# Designing a nanobody against an Rrf2 family regulator

The target is an Rrf2 family transcriptional regulator from Bacteroidota: MLTKTSEYALRSIVYVAMQAAEGKKIGIKEIAKELELPLHFIGKILQDLVRKGIIASIKGPNGGFYLSRPASEITIMEVVRVIDGVEAFKRCGLGLKHCSDTHPCPLHHDFKKYRDGLATLFSTKTIRDLVQDIQNGHAFIRNRPETAAMSFMISPDIDKLPDENF

The starting binder is this nanobody, numbered sequentially along its chain: QVQLVETGGGLVQPGGSLRLSCTASGFTFSVYQMHWVRQAPGKGLEWLSGISPNGGNTFYADSVKGRFTISRDNAKNTLYLQMNSLQPDDTAVYFCAKHKSIFSESGSFYWGQGTQVTVSS

Co-folded model of the target and the binder:
């Protein structure tokens, strides 16, 4: 399970990576607006990512943040470790502790299987993979029409007229 | 600031065709999913179609599937809706819509001013 801080770090890197494909560097204000977070909070996250060499920054009118390495070389696991350190792995292990340490339960092997699968996912998925899924419309940030889900695409928030949202 | 400007509406006969355009500015068009919605007289908004940022995947409401085609030209910052086999109940104001954030899962959108489409004999 990702911490909030790791989640926001990944979203920041993905947004920066998508803009880099368009030849753009992105400033902190635009990242904060996109993530709907206070500047000081996102600023701390971006400083950590710069310090650990995942992103870089340039000052000036054409400046901003960009990836310091190709998106294909940055795994989800690398970002999580930079943000949360080794404690992220310990918290995941503690989540499975109650299942079997003193008394094996039927779910013990299944919990271990899911935990190992998550670690594999994080170690194999890259920032480029995430960007490609969003660009192709396969990612979780786009609405997909399904028979049961089509009415949700615009129903709850569409009651407002368009002029209310500017 | 985000601007979306719809054009191409007008009066057309039943069975006719029309192509709408939406010109975008104030944001990086190519990184956002885009949508078409409409509002018929006396009715609420109806979602019609969506398109992925790179244009590789498209989505349609059942009411327009097979008749309408969404497309985009990222080099021109323009979204399109080709509407064929138009019927009187397609009469509406048509809006293009941009998600407020690539990470938003809700229906929070920026809208254009809309363009009127009228289908009548």
């Amino acid at each position: 399970m990702l911490t909030k801080t790791s989640e926001y770090a990944l979203r920041s890197i993905v947004y920066v990576a998508m803009q880099a494909a368009e030849g753009k560097k992105i400033g902190i204000k635009e990242i904060a607006k996109e993530l709907e977070l206070p500047l000081h909070f996102i600023g701390k996250i971006l400083q950590d990512l710069v310090r650990k060499g995942i992103i870089a920054s340039i000052k000036g009118p054409n400046g901003g943040f960009y990836l310091s390495r190709p998106a294909s070389e940055i795994t989800i696991m690398e970002v999580v470790r930079v943000i949360d350190g080794v404690e992220a792995f310990k918290r995941c292990g503690l989540g499975l502790k109650h299942c079997s340490d003193t008394h094996p339960c039927p779910l013990h092997h299944d919990f271990k299987k899911y935990r190992d699968g998550l670690a594999t996912l994080f170690s194999t998925k890259t920032i480029r993979d995430l960007v490609q899924d969003i660009q192709n419309g396969h990612a979780f940030i786009r609405n997909r029409p399904e028979t049961a889900a089509m009415s949700f695409m615009i129903s709850p928030d569409i009651d407002k007229l368009p002029d209310e949202n500017f | 600031q985000v601007q979306l400007v719809e054009t191409g509406g007008g009066l057309v006969q039943p069975g006719g065709s029309l192509r709408l355009s939406c010109t975008a500015s104030g944001f990086t068009f190519s990184v956002y999913q885009m949508h078409w919605v409409r509002q018929a007289p006396g009715k609420g908004l109806e979602w019609l179609s969506g398109i992925s940022p790179n244009g590789g995947n498209t989505f349609y409401a059942d009411s327009v599937k097979g008749r309408f085609t969404i497309s985009r030209d990222n080099a021109k910052n323009t979204l399109y809706l080709q509407m064929n086999s138009l019927q009187p109940d397609d009469t509406a104001v048509y809006f293009c819509a941009k998600h407020k954030s690539i990470f938003s899962e809700s229906g929070s959108f920026y809208w254009g001013q809309g363009t009127q489409v009228t289908v009548s004999s």

Every structure and binding outcome here is a prediction from a computed model of the complex, and none is measured.

## 1. Position 54

The starting binder is the first template, meaning the best design so far. Its N54, in CDR2, packs against target Q135 and hydrogen-bonds to the Q135 backbone and to N136. What does N to Y at position 54 do?

Result: Predicted affinity falls sharply, and the variant has no reliable placement on the target. The large ring probably cannot reproduce the small amide's hydrogen bonds.

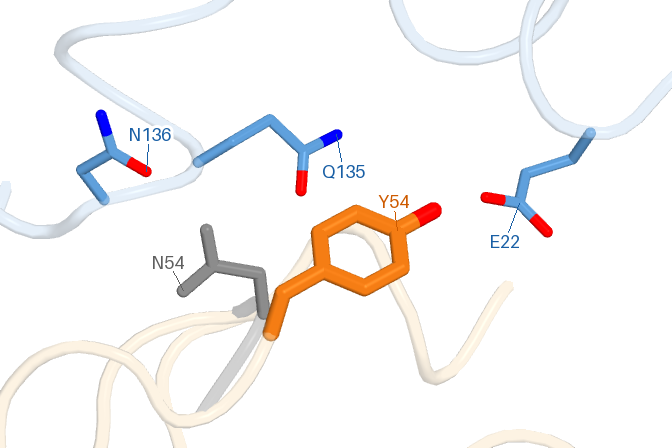
N to Y at position 54, overlaid on the template's pose, with the old side chain gray, the new one orange and target E22, Q135 and N136 blue. Each close-up shows one of several predicted models, with close polar atoms joined by dashes; the text goes by what most predictions agree on, which may be fewer bonds.

## 2. Position 109

Binder F109, in CDR3, makes no lasting contact with the target. How does F to Q at position 109 fare?

Result: The substitution is predicted to impair binding severely, and no dependable binding mode emerges. Direct contacts do not explain this, though the ring may support the loop's shape.

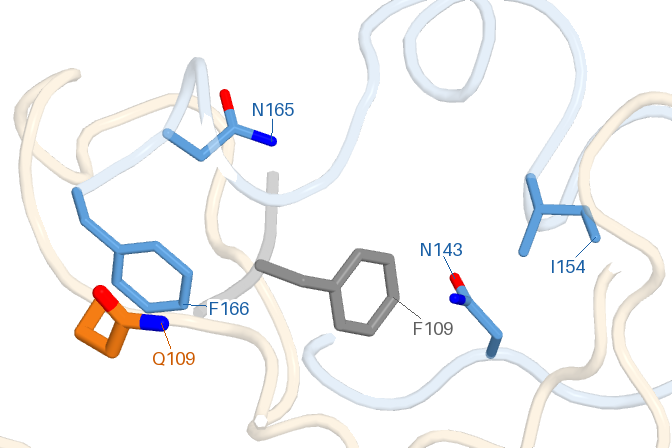
F to Q at position 109, overlaid on the template's pose, with target N143, I154, N165 and F166.

## 3. Position 107

Binder G107, in CDR3, only grazes target D157. What follows from G to R at position 107?

Result: The variant is far inferior by the score, and its placement is uncertain. Although arginine could in principle pair with aspartate, the loop may need glycine's small size or backbone freedom.

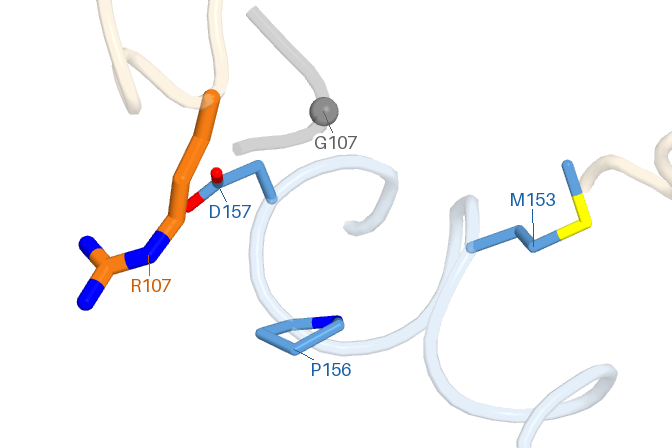
G to R at position 107, overlaid on the template's pose, with target M153, P156 and D157.

## 4. Position 53

Binder P53, in CDR2, rests against target I134 and Q135. What is the effect of P to W at position 53?

Result: It is expected to hurt binding badly, and no convincing complex forms. Proline probably holds the turn that presents binder N54, whereas tryptophan frees the backbone and adds considerable bulk.

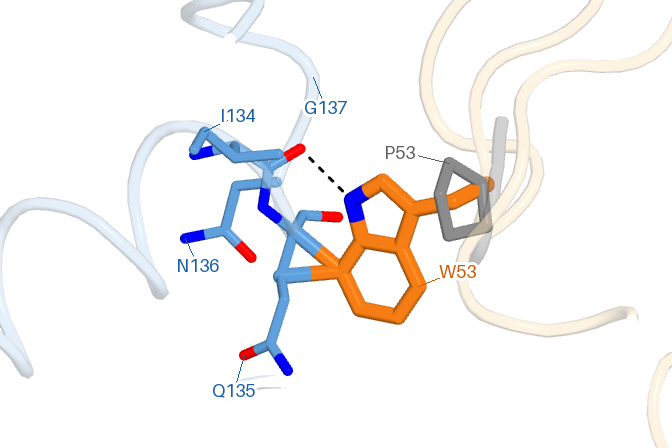
P to W at position 53, with target I134, Q135, N136 and G137.

## 5. Positions 101 and 106

In CDR3, binder S101 hydrogen-bonds to the side chain and backbone of target E34, while binder S106 has no regular partner. What happens with S to T at position 101 and S to F at position 106?

Result: Predicted affinity falls steeply, and the binder cannot be placed with confidence. Threonine's methyl group might disturb the bonds to E34, or phenylalanine might reshape the loop, but the effects cannot be separated.

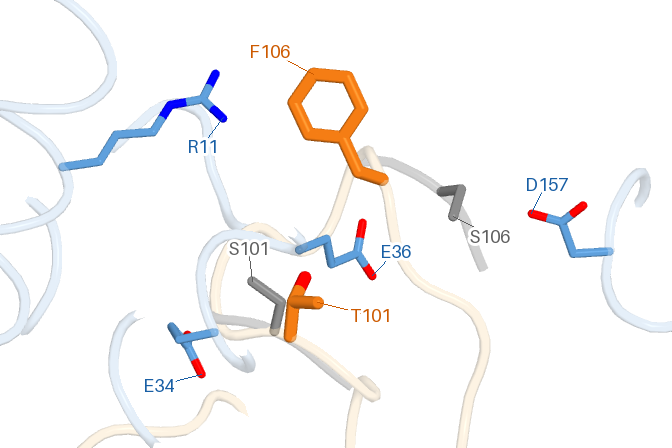
S to T at position 101 and S to F at position 106, overlaid on the template's pose, with target R11, E34, E36 and D157.

## 6. Positions 33 and 100

Binder Q33, in CDR1, brushes target R142, and binder K100, in CDR3, brushes target E34 and N165. What comes of Q to M at position 33 with K to R at position 100?

Result: The pair is predicted to improve binding, and this variant becomes the template. M33 packs against target F140, and R100 lies against target E36 in a salt bridge. The binder shifts, adding packing between its T28 and target K24. Methionine plausibly suits the aromatic surface and arginine's reach the acidic loop, but neither can be credited alone.

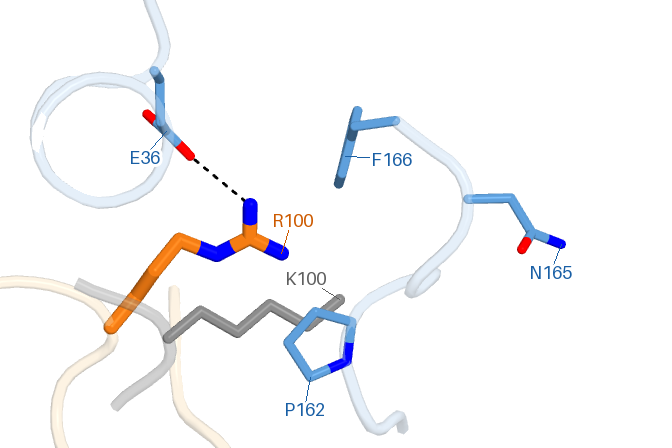
K to R at position 100, with target E36, P162, N165 and F166.

## 7. Position 56

Binder G56, in CDR2, has no consistent contact with the target. How does G to N at position 56 compare with the template?

Result: Predicted affinity rises, and the substitution joins the template. N56 only skims target N136, which is too little to explain the gain. An effect on the loop's shape is possible.

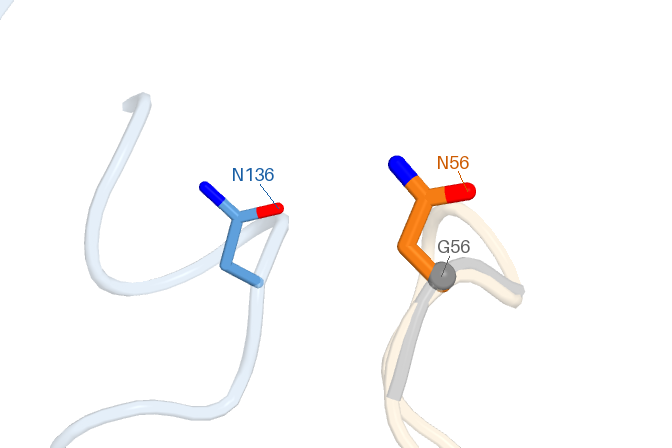
G to N at position 56, with target N136.

## 8. Position 54

Binder N54 still hydrogen-bonds to target Q135 and N136, using both backbone and side chain. What does N to D at position 54 do?

Result: It is predicted to diminish binding greatly, leaving no trustworthy pose. Aspartate has nearly the same shape, but its charged side chain cannot donate a hydrogen bond. This suggests that the target backbone needs a donor here.

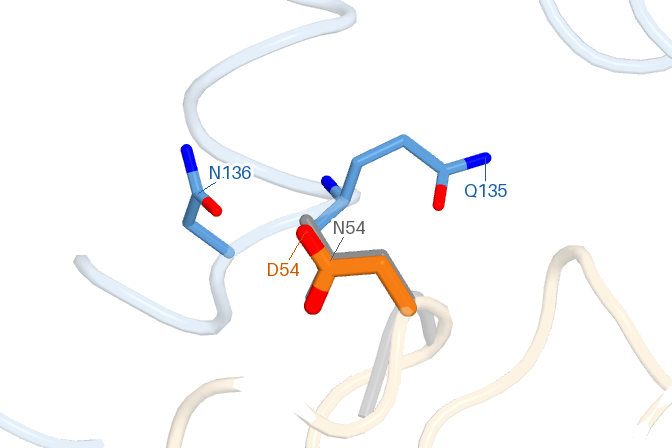
N to D at position 54, overlaid on the template's pose, with target Q135 and N136.

## 9. Positions 52 and 59

In CDR2, binder S52 sits against target N136, and binder F59 against target I141. How do S to F at position 52 and F to V at position 59 fare together?

Result: By the score, this variant is far inferior. F52 meets target G137 and F140, while V59 loses steady contact. The binder moves and gains contacts elsewhere, but its P53 and I102 leave target I134, and its N54 loses a bond to target Q135. Bulk at 52 may displace the loop, though the lost ring at 59 could also matter.

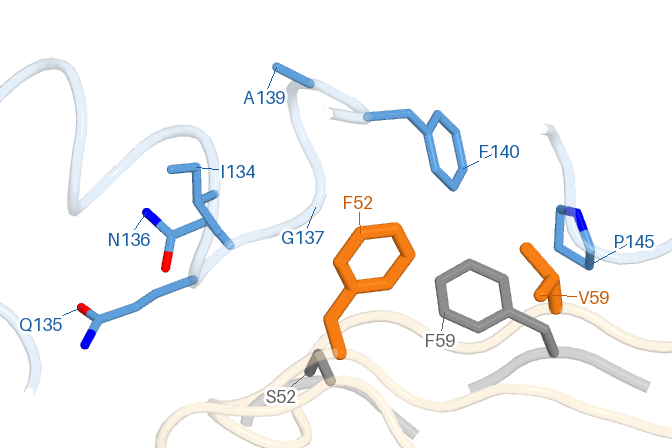
S to F at position 52 and F to V at position 59, with target I134, Q135, N136, G137 and F140.

## 10. Position 30

Binder S30, in CDR1, hydrogen-bonds to target E22. What follows from S to D at position 30?

Result: Predicted affinity falls a long way, and the binding mode is unresolved. The likely cause is that a hydrogen-bond donor gives way to a negative charge, which the glutamate would repel.

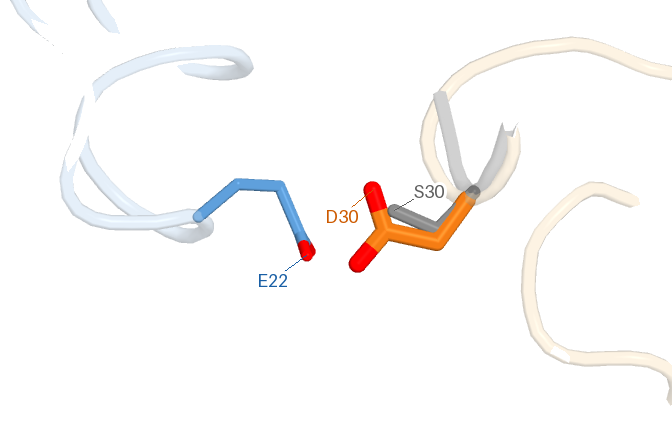
S to D at position 30, overlaid on the template's pose, with target E22.

## 11. Positions 30 and 31

Binder S30 bonds to target E22, and its CDR1 neighbor V31 leans on target M18. What happens with S to Q at position 30 and V to T at position 31?

Result: Together they are expected to hurt binding greatly. Q30 still bonds to target E22, and T31 keeps target M18 while adding a bond to Q19. However, the binder shifts, losing packing between its T28 and target E22 and a bond between its N54 and target Q135. A longer residue at 30 or a more polar one at 31 may unsettle the fit.

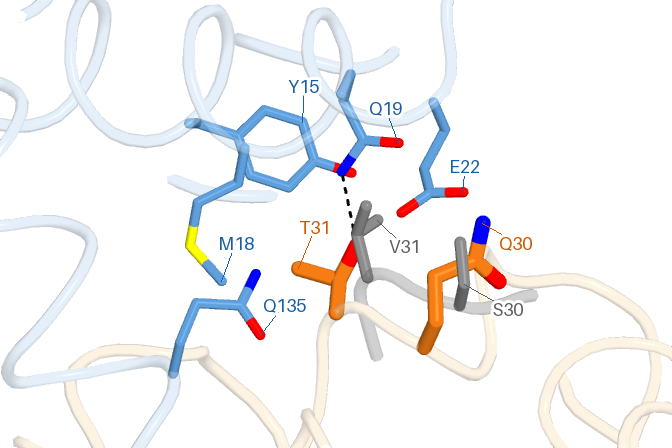
S to Q at position 30 and V to T at position 31, with target Y15, M18, Q19, E22 and Q135.

## 12. Position 31

Binder V31 contacts M18 on a target helix. What is the effect of V to I at position 31?

Result: The substitution is predicted to boost binding and is carried into the template. I31 reaches target Y15, M18, Q19 and E22. As the pose adjusts, binder Y110 gains target I158 and L161, while binder T28 stops packing against target Q19. The extra carbon probably covers the helix face more fully while preserving valine's branched, nonpolar character.

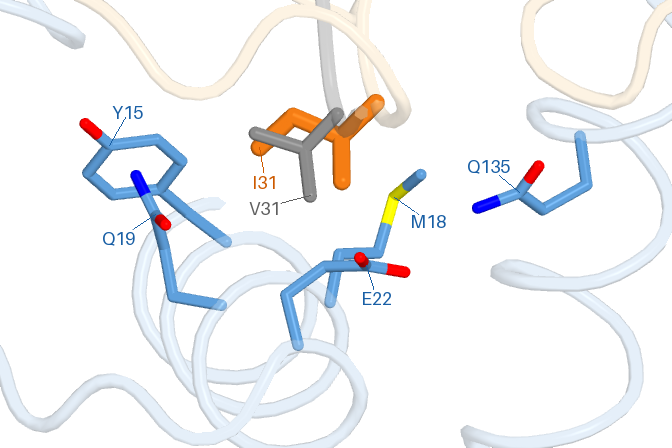
V to I at position 31, with target Y15, M18, Q19 and E22.

## 13. Position 59

Binder F59, in CDR2, now lies against target F140 and I141. How does F to L at position 59 compare?

Result: Predicted affinity is essentially unchanged, and the template keeps F59. L59 touches the same target residues, so a sufficiently long hydrophobic side chain seems to serve as well as a ring.

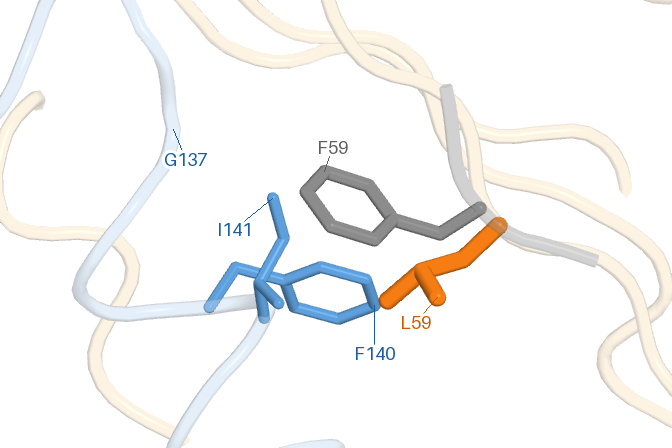
F to L at position 59, with target G137, F140 and I141.

## 14. Positions 31 and 102

Binder I31 covers target Y15, M18, Q19 and E22. In CDR3, binder I102 nestles against target V14, Y15 and I134, and its backbone bonds to target E34. What comes of I to F at position 31 with I to L at position 102?

Result: The pair is predicted to impair binding heavily. F31 keeps the same partners, and L102 keeps its backbone bond but now packs against target Y15, M18 and E34. The shifted binder gains contacts at target N143 and P145, while its T28 loses hydrogen bonds to target Q19 and K24 and packing with E22. Either change of shape could be pushing CDR1 out of place.

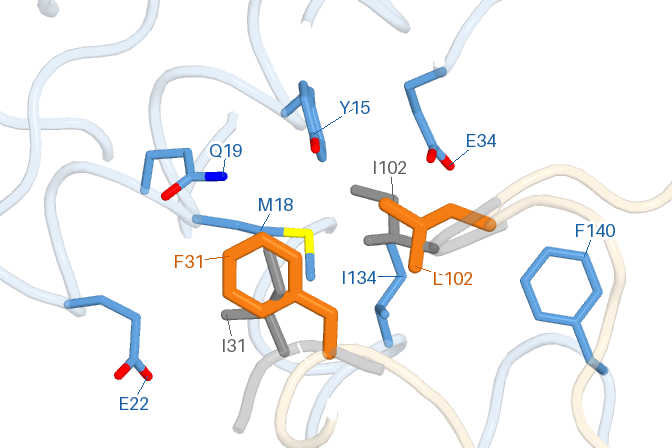
I to F at position 31 and I to L at position 102, with target Y15, M18, Q19, E22, E34 and I134.

## 15. Position 99

Binder H99, in CDR3, makes only glancing contact with target F140. What does H to E at position 99 do?

Result: The variant is about level by the score, and the template stays. E99 finds no stable partner, and a shift takes binder Y110 off target I158 and L161. Neither the histidine nor that tyrosine packing appears essential.

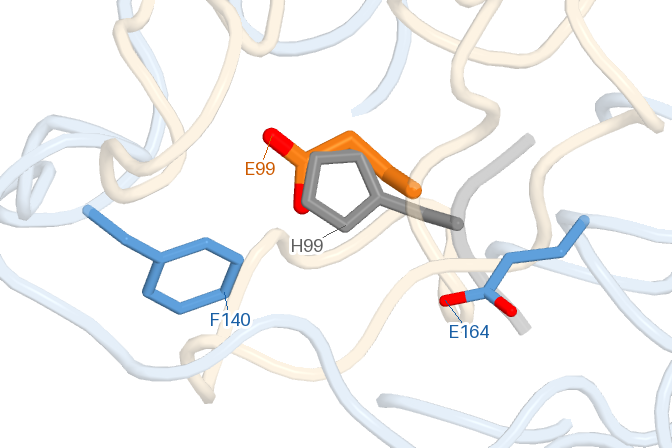
H to E at position 99, with target F140 and E164.

## 16. Position 54

Binder N54 retains its bonds to target Q135 and N136 in a template that now carries I31, M33, N56 and R100. How does N to Y at position 54 fare in this setting?

Result: Predicted affinity falls. Y54 keeps the backbone-to-backbone bond and also bonds to the side chain of target Q135, but lacks the amide's links to the Q135 backbone and N136. Binder N56 picks up a bond to target N136, yet binder M33, H35 and W47 all move off target F140. The ring seems to fit only at the expense of that packing.

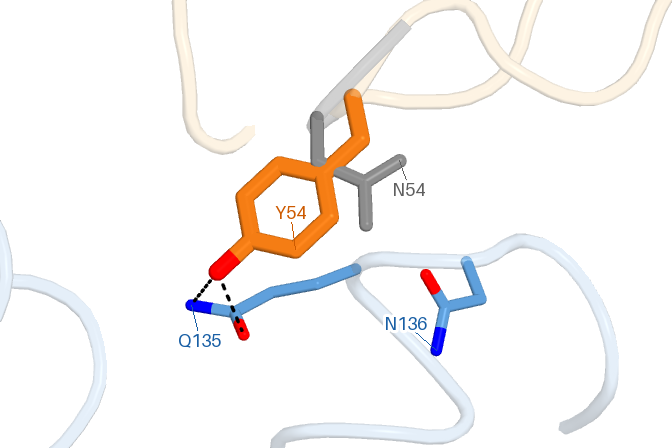
N to Y at position 54, with target Q135 and N136.

## 17. Positions 32 and 52

Binder Y32, in CDR1, packs against and hydrogen-bonds to target E34, and binder S52, in CDR2, touches target N136. What happens with Y to V at position 32 and S to R at position 52?

Result: The substitutions are predicted to diminish binding drastically, and no credible pose is found. Valine cannot supply tyrosine's hydrogen bond, and arginine may crowd the target loop. Either or both could be responsible.

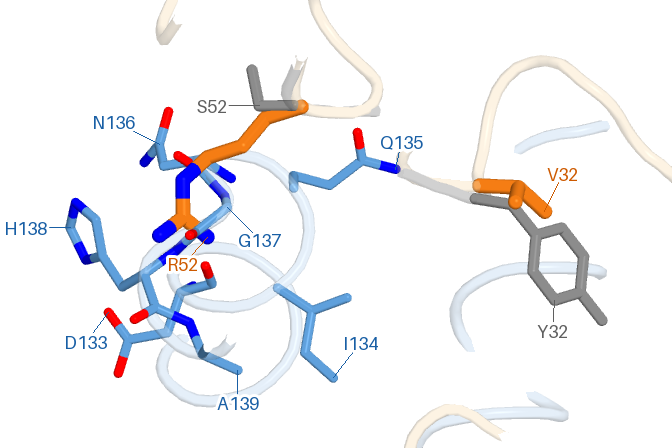
Y to V at position 32 and S to R at position 52, overlaid on the template's pose, with target residues D133 through A139.

## The final design and what the target favors

The best design overall is variant 12: QVQLVETGGGLVQPGGSLRLSCTASGFTFSIYMMHWVRQAPGKGLEWLSGISPNGNNTFYADSVKGRFTISRDNAKNTLYLQMNSLQPDDTAVYFCAKHRSIFSESGSFYWGQGTQVTVSS

It carries V to I at position 31, Q to M at position 33, G to N at position 56 and K to R at position 100. It is far superior to the start by the score, and its interface is modeled with confidence.

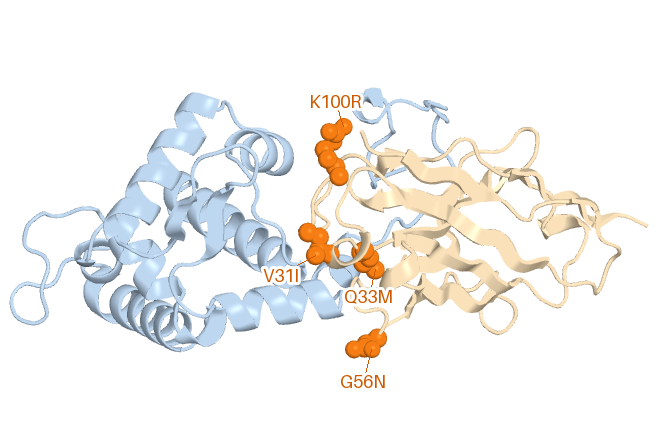
The whole final complex, with the target pale blue, the binder pale orange and side chains that differ from the start as orange spheres.

In CDR1, the predictions favor a medium-sized, branched hydrophobic residue, I31, against the target helix from Y15 to E22. Around it sit uncharged hydrogen-bonding side chains: T28 for target Q19 and K24, S30 for target E22, and Y32 for target E34.

In CDR2, they favor compact S52 and P53 and the amide of N54 against target I134 to N136. Binder N56 is also preferred, for unclear reasons. Binder M33, H35, W47 and F59 gather on target F140, with leucine an acceptable alternative at 59.

In CDR3, the favored design sets hydrophobic I102 and F103 against target V14 and I134. It also pairs opposite charges, binder R100 with target E36 and binder E105 with target R11. The evidence for M33 and R100 is joint, and T28, F103 and E105 are supported only by their modeled contacts.

The predictions argue against aspartate at binder position 30 or 54, large rings at 53 or 54, and, on the weaker evidence of paired substitutions, bulk at 52. They also urge care with binder G107 and F109, where a substitution can sharply lower predicted affinity even though the original residue has little contact with the target.